# Fitting a nanobody to an Alistipes protein

The starting design was a 121-residue nanobody set against a mostly helical face of the Primase C-terminal 2 domain-containing protein from Alistipes. Every structure and outcome here was computed, and none was measured.

Target sequence: METLVDELRKRKANIAENRSDRYAIGCSLASELKERGRAFFHTVSSLSAKYDARKCNRQYDRCLIHCDRYTLDTFFRYCKEAWLRW

Starting design: QVQLQESGGGLVQAGGSLRLSCAASGRTSSILAMGWFRQAPGKEREFVAAIDWSDGTTNYADSVKGRFTISRDNAKNTVYLQMNSLKPEDTAVYYCAAFAITGLAYLKTYWGQGTQVTVSS

Here is the predicted structure of the unmutated complex.
Amino acid sequence: METLVDELRKRKANIAENRSDRYAIGCSLASELKERGRAFFHTVSSLSAKYDARKCNRQYDRCLIHCDRYTLDTFFRYCKEAWLRW
Amino acid sequence: QVQLQESGGGLVQAGGSLRLSCAASGRTSSILAMGWFRQAPGKEREFVAAIDWSDGTTNYADSVKGRFTISRDNAKNTVYLQMNSLKPEDTAVYYCAAFAITGLAYLKTYWGQGTQVTVSS
């Protein structure tokens, strides 16, 4: 069975392409998962051709500091919406 | 873990209709969306239709808009595909798919075994 990342890669569906979507995803992961969400954020961000691991880490560090009011529902919604727009 | 069982495929004349069903079992509460895909011989699997499991929002491939309708029955954990005005180019194995949460933040697409639809001219 394929993971979410494999599905998104096959479709070239970058759910973290624009800044506001990336922030909402990062905030969702950071708020609920804290440091455990970093790997998921890298995985989703790596779908962009502009992906840079150092920039991604800095973005997640900012989410850890500034985000505490999101839940994983936001992340799941972005993934579901991408899946629906196949 | 989600299991999917398709039914309703078969042979039909062009212009005819067919209704596919797909029943989900297992951890069905984790399902976020369901859909239908198809694969014709010598071609890549392609998207047909999808439905949001919570609010019923639908999306269709351009090739089937106006002819196919996806619907759901949440109580039975079942998704349907009503296929009208069938054409020979609709001939394919049709796969049910379910998008579901499998863990903390993990998500996965589950697939059925497929059901053959053959449209004769």
């Amino acid at each position: 069975m394929e993971t979410l990342v494999d599905e998104l890669r096959k479709r070239k569906a970058n759910i973290a392409e624009n800044r506001s979507d990336r922030y909402a995803i990062g905030c969702s992961l950071a708020s609920e998962l804290k440091e455990r969400g970093r790997a998921f954020f890298h995985t989703v961000s790596s779908l962009s051709a502009k992906y840079d691991a150092r920039k991604c880490n800095r973005q997640y560090d900012r989410c850890l500091i500034h985000c505490d009011r999101y839940t994983l529902d936001t992340f799941f919604r972005y993934c579901k919406e991408a899946w629906l727009r196949w | 873990q989600v299991q999917l069982q398709e039914s309703g495929g078969g042979l039909v004349q062009a212009g005819g209709s067919l209704r596919l069903s797909c029943a989900a079992s297992g951890r069905t509460s984790s399902i976020l969306a369901m859909g239908w895909f198809r694969q014709a011989p010598g071609k890549e699997r392609e998207f047909v239709a999808a439905i949001d499991w919570s609010d019923g929002t639908t999306n269709y491939a351009d090739s089937v808009k106006g002819r196919f309708t996806i619907s759901r029955d949440n109580a039975k954990n079942t998704v349907y595909l009503q296929m009208n005005s069938l054409k020979p180019e609709d001939t394919a194995v049709y796969y049910c798919a379910a998008f579901a949460i499998t863990g903390l933040a993990y998500l996965k697409t589950y697939w059925g075994q497929g059901t053959q639809v053959t449209v004769s001219s």

Residues are numbered sequentially along each chain, without an antibody scheme. The binder's CDR3 loop covered a hydrophobic patch that included target F40, F75, F76, C79 and W83. CDR1 and CDR2 met target K80 and L84, while framework residues F37 and F47 rested against target W86. All changes were made in the binder.

## Step 1

The binder was altered by G to S at position 35, I to P at 51 and Y to Q at 110. G35 had grazed target W83, I51 had grazed target L84, and Y110 had no lasting contact. Predicted grip loosened greatly, leaving no reliable placement. Proline may have distorted the strand entering CDR2, though it was not tested alone.

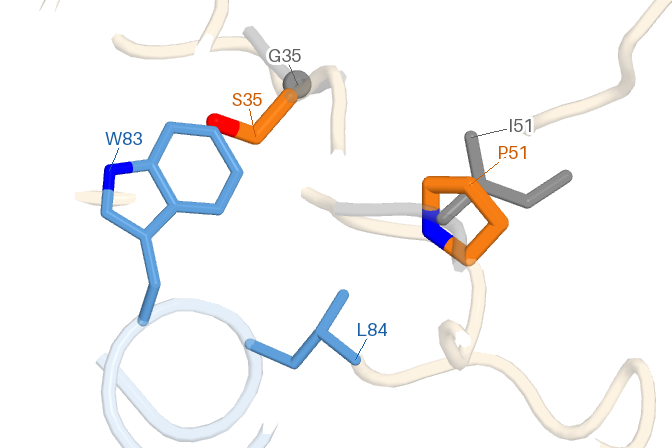
I to P at 51 and G to S at 35, overlaid on the earlier pose near target W83 and L84, with old side chains gray, new ones orange and target residues blue. Throughout, dashed lines are the polar contacts of just the one model drawn; only those that persist from model to model count as bonds in the text.

## Step 2

CDR3 received A to V at position 97, L to R at 107 and T to W at 109. A97 and T109 had touched target W83, and L107 had touched target F76 and C79. Predicted binding went down sharply, and the complex became uncertain. Buried charge or crowding could have been responsible.

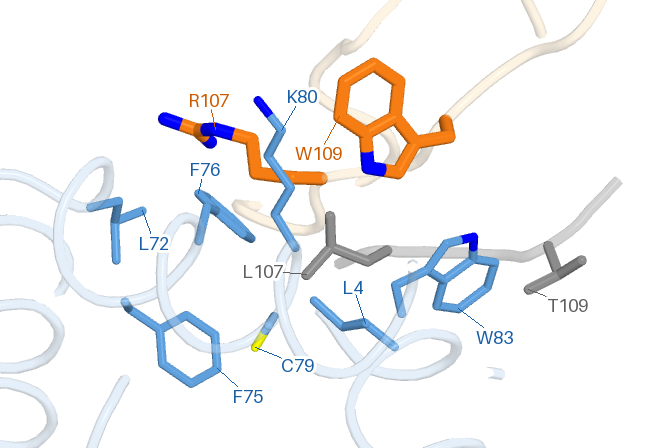
L to R at 107 and T to W at 109, with target F76, C79 and W83.

## Step 3

Y to R at position 110 replaced a CDR3 residue with no stable partner. Of the working design and this variant, neither was the clearly better predicted binder. Arginine found no partner either, which probably explained the tie, and it was not kept.

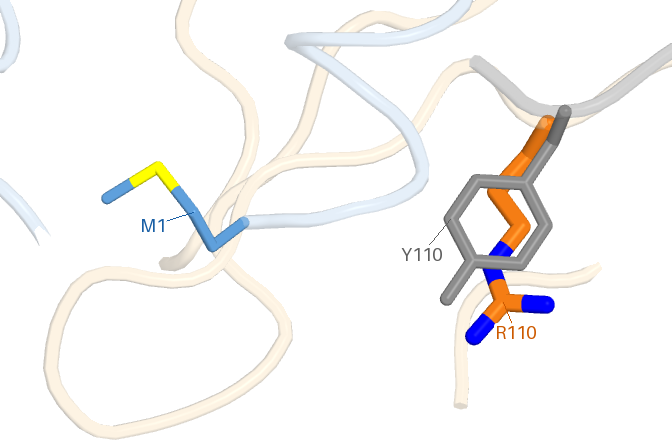
Y to R at 110, with target M1.

## Step 4

When G to Q was introduced at position 35, where CDR1 had brushed target W83, the predicted verdict was little change. Glutamine lay against W83 and hydrogen-bonded to its backbone. Other contacts came and went, including loss of binder N59's bond to target L84, so gains and losses may have cancelled. Glycine stayed.

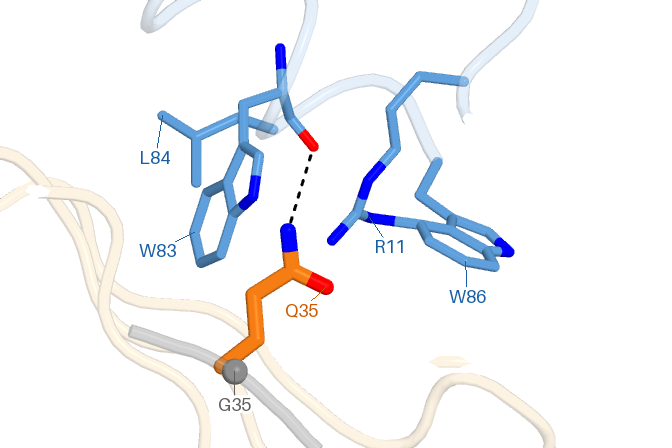
G to Q at 35, with target W83, L84 and W86.

## Step 5

G to Q at position 35 returned with A to T at 98 and L to Y at 104. G35 and A98 had skimmed target W83, and L104 had leaned on target L33. In variant versus working design, the predicted advantage went heavily to the working design. The variant had no dependable pose. Since Q35 alone was tolerated, the bulkier CDR3 residues or the combination were likelier causes.

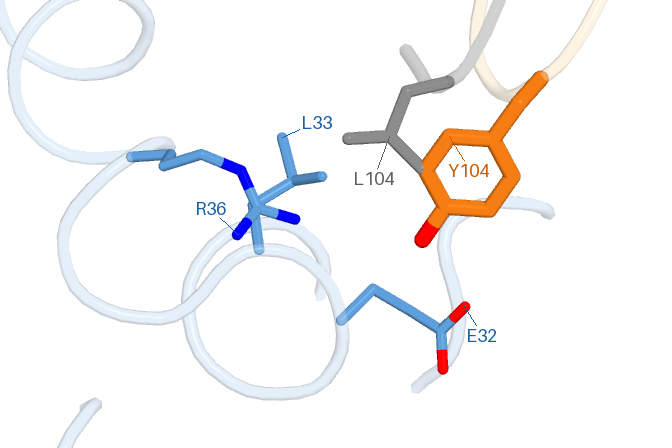
L to Y at 104, with target E32, L33 and R36.

## Step 6

CDR3 was altered by F to P at position 99, removing a ring that had touched target L4, C79, K80 and W83. Predicted grip tightened, and this became the working design. Proline kept only the W83 contact, but binder S54 gained a hydrogen bond to target K80, and binder L104 reached target F40. Proline's restricted backbone may have favored a better-fitting loop.

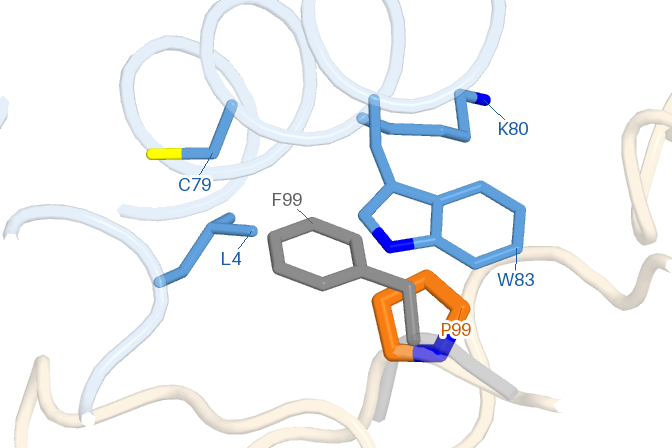
F to P at 99, with target L4, C79, K80 and W83.

## Step 7

T to W at position 109 replaced a threonine that now hydrogen-bonded to target E7 as well as W83. Predicted binding fell steeply, with no convincing pose. Tryptophan lacks the hydroxyl and was probably too large for the site.

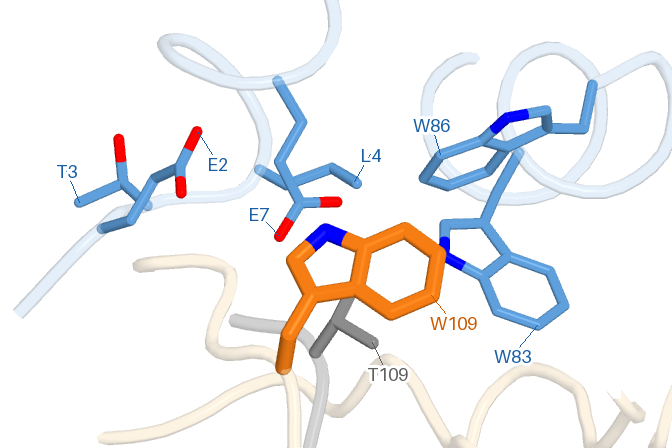
T to W at 109, overlaid on the earlier pose near target E7 and W83.

## Step 8

N to I at position 59 changed a CDR2 residue hydrogen-bonded to the backbone of target L84. Of the two designs, neither was predicted to bind appreciably better. Isoleucine nestled against L84, perhaps repaying the lost bond with hydrophobic contact. Asparagine was retained.

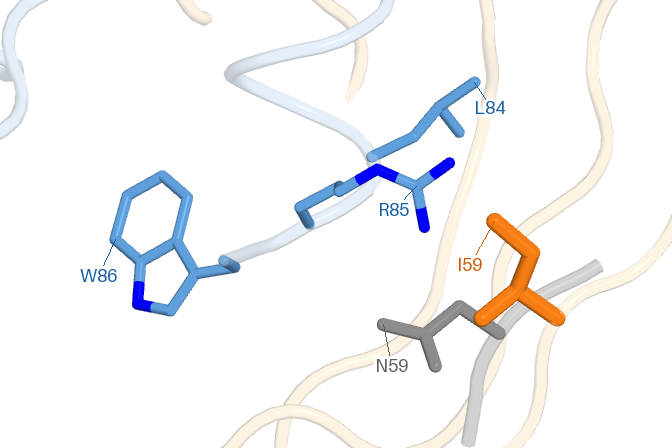
N to I at 59, with target L84, R85 and W86.

## Step 9

The changes were L to E at position 32, D to W at 52 and L to V at 107. L32 had touched target K80, with which D52 formed a salt bridge. L107 had covered target L4, F75, F76 and C79. With these introduced, the predicted verdict was severe impairment, and placement was unreliable. Losing the charge pair or shortening the leucine could have contributed.

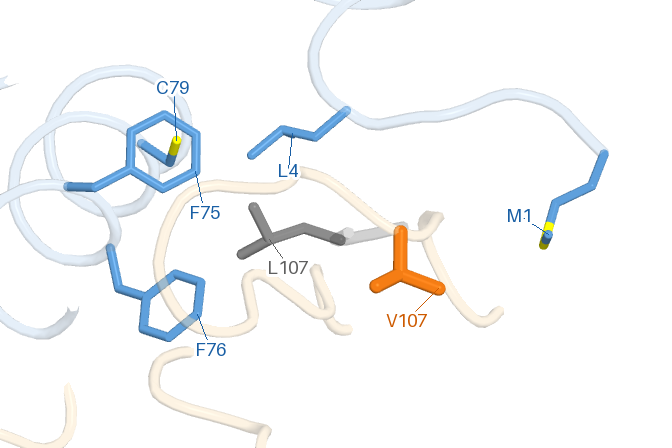
L to V at 107, overlaid on the earlier pose near target L4, F75, F76 and C79.

## Step 10

I to L at position 101 reshaped a CDR3 side chain resting on target F76. Against this variant, the working design held a large predicted advantage. Leucine still touched F76, but binder S54, L104 and A105 lost contacts with target K80, F40 and F75, respectively. Isoleucine branches nearer the backbone, which may have helped position the loop.

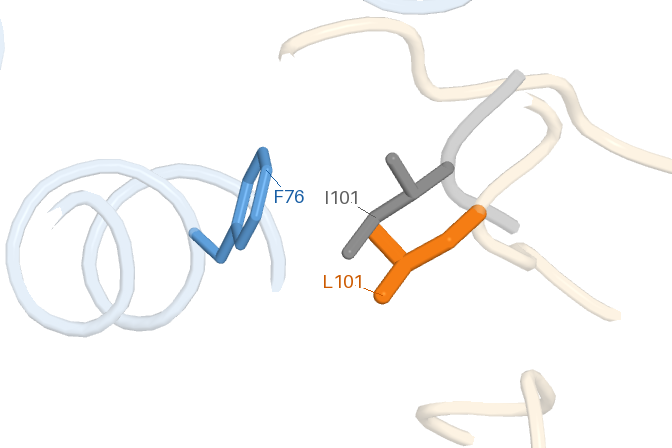
I to L at 101, with target F76.

## Step 11

The binder took G to H at position 35, I to Q at 101 and L to R at 104. The old residues had met target W83 (faintly), F76 and F40, respectively. Modelled grip loosened drastically, and no clear pose emerged. Polar side chains plausibly suited this aromatic surface poorly.

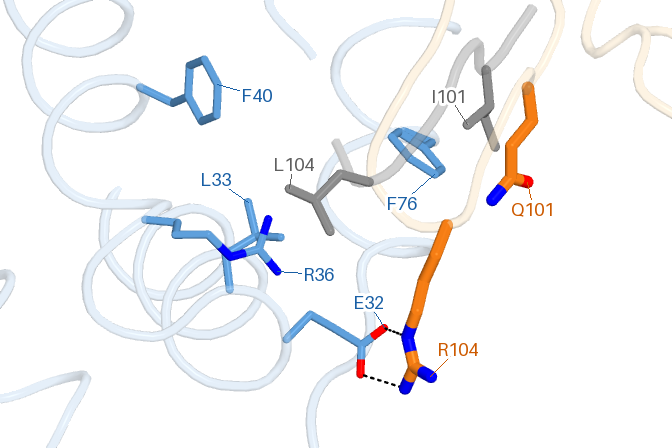
L to R at 104 and I to Q at 101, with target L33, F40 and F76.

## Step 12

L to D at position 32 accompanied L to T at 107 and T to N at 109. L32 had contacted target K80, L107 the hydrophobic patch, and T109 target E7 and W83. Predicted binding dropped greatly, without a trustworthy complex. Replacing two leucines with polar residues may have cost hydrophobic burial, though no change was isolated.

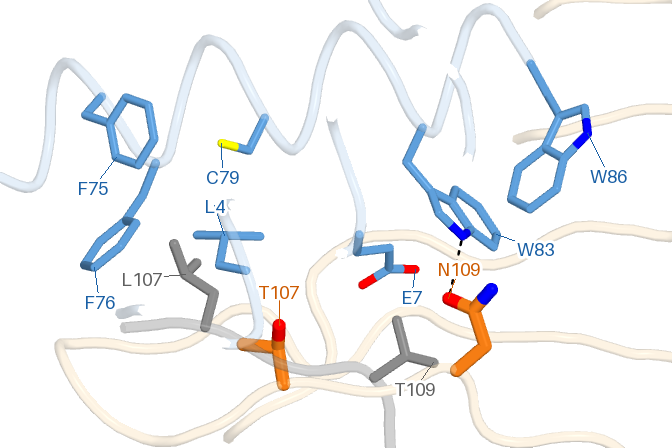
L to T at 107 and T to N at 109, with target L4, E7, F76 and W83.

## Step 13

S to G at position 30 joined P to F at 99 and Y to G at 106. S30 had no regular partner, P99 had touched target W83, and Y106 target F40. Of the two, the working design was the better predicted binder. F99 regained target C79 and K80, but binder G106 and L104 both lost F40. Removing a proline and adding glycine may have made CDR3 too flexible.

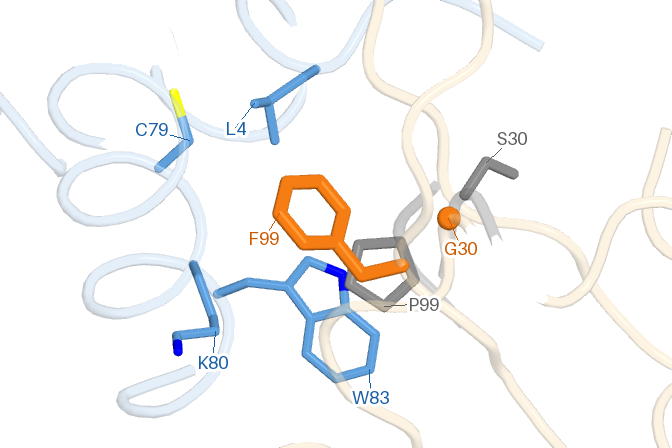
P to F at 99 and S to G at 30, with target C79, K80 and W83.

## Step 14

D to G at position 55 joined P to L at 99 and Y to R at 106. D55 had no regular partner, while P99 and Y106 had met target W83 and F40. With these introduced, the predicted verdict was improvement, and all three were carried forward.

L99 reached target L4 and K80 besides W83, and R106 maintained contact with target F40, although binder S54 and F37 let go of K80 and W83. Leucine may have filled the space better while arginine's long chain stood in for the ring, but credit could not be divided.

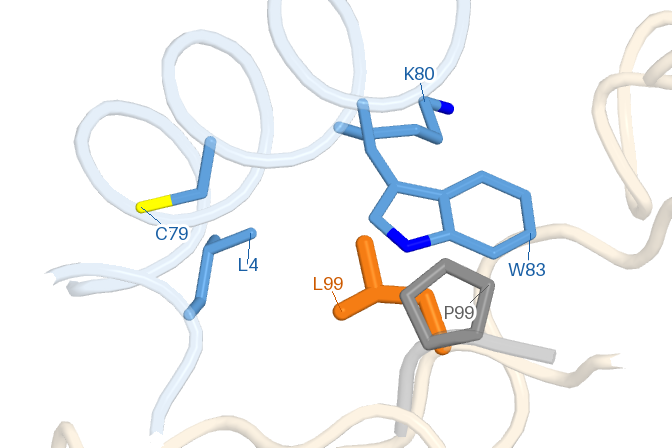
P to L at 99, with target L4, C79, K80 and W83.

## Step 15

A to R at position 50 enlarged a CDR2 residue that had scarcely reached target W83 and L84. In variant versus working design, the predicted advantage lay with the working design. Arginine touched target K80 and W83 and hydrogen-bonded to the K80 backbone. However, binder A33 lost target W83 and L84, and binder F47 lost target W86, suggesting that the bulk displaced its neighbors.

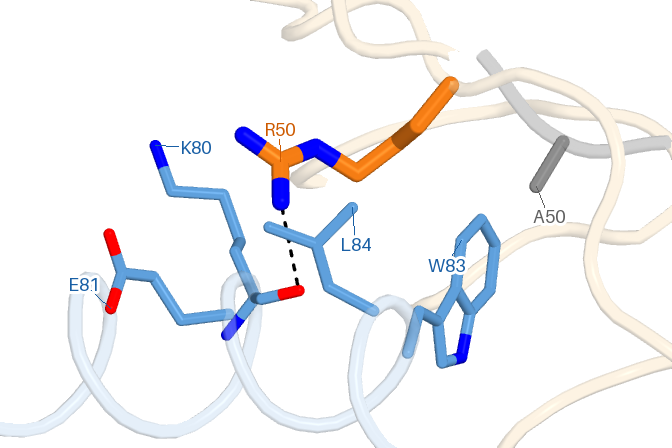
A to R at 50, with target K80, W83 and L84.

## Step 16

The binder was altered by D to S at position 52, I to V at 101 and L to V at 107. D52 had paired with target K80, and the other two had shared target F76. Predicted grip became far looser, with no settled pose. The missing salt bridge and smaller hydrophobic side chains were both plausible causes.

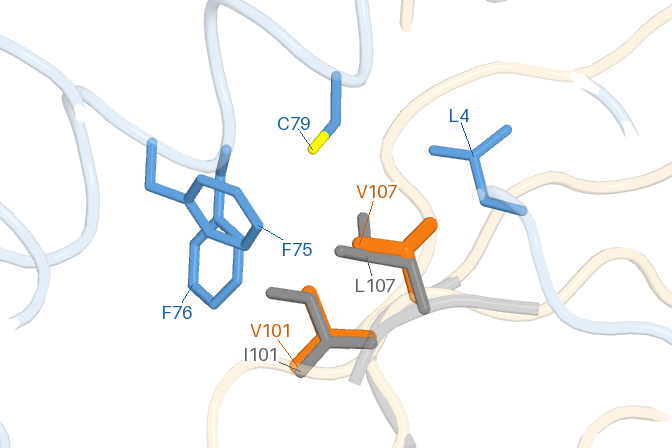
L to V at 107 and I to V at 101, overlaid on the earlier pose near target L4, F75, F76 and C79.

## Step 17

CDR3 received A to F at position 98, R to P at 106 and L to H at 107. A98 had grazed target W83, R106 had touched target F40, and L107 had covered the patch while bonding backbone to backbone with target L4. Predicted binding went far down, and the binder could not be placed reliably. Crowding, a bent loop or added polarity might each have contributed.

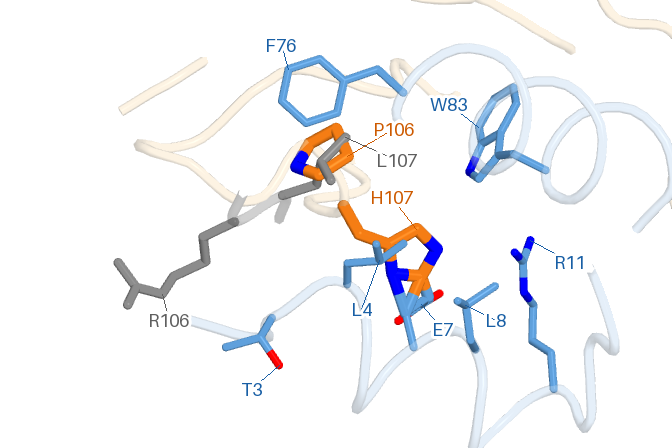
L to H at 107 and R to P at 106, with target L4, F76 and W83.

## What the target wanted

The best design came from step 14 and was predicted to bind far better than the start. Its net changes were D to G at position 55, F to L at 99 and Y to R at 106.

Final design: QVQLQESGGGLVQAGGSLRLSCAASGRTSSILAMGWFRQAPGKEREFVAAIDWSGGTTNYADSVKGRFTISRDNAKNTVYLQMNSLKPEDTAVYYCAALAITGLARLKTYWGQGTQVTVSS

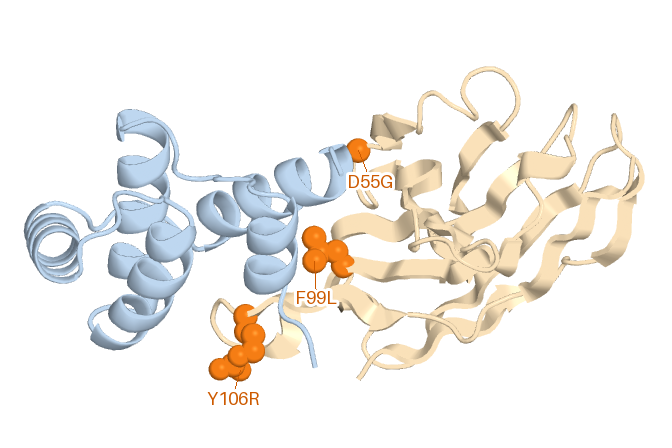
The final complex, with the target pale blue, the binder pale orange and side chains differing from the start as orange spheres.

The predictions favored a closely fitted, largely hydrophobic CDR3. The clearest evidence supported isoleucine at 101 against target F76 and a small hydrogen-bonding threonine at 109 beside target E7 and W83. Proline outperformed phenylalanine at 99, and the best combination had leucine there, with L104 and R106 covering target F40.

Binder L107 on the hydrophobic patch, and L32 and acidic D52 beside target K80, also seemed worth preserving, though they were changed only in groups. Positions 35, 59 and 110 each tolerated a replacement without benefit. The predictions discouraged bulk at 50 and 109, altered branching at 101, and combinations that put polar residues on the target's hydrophobic patch.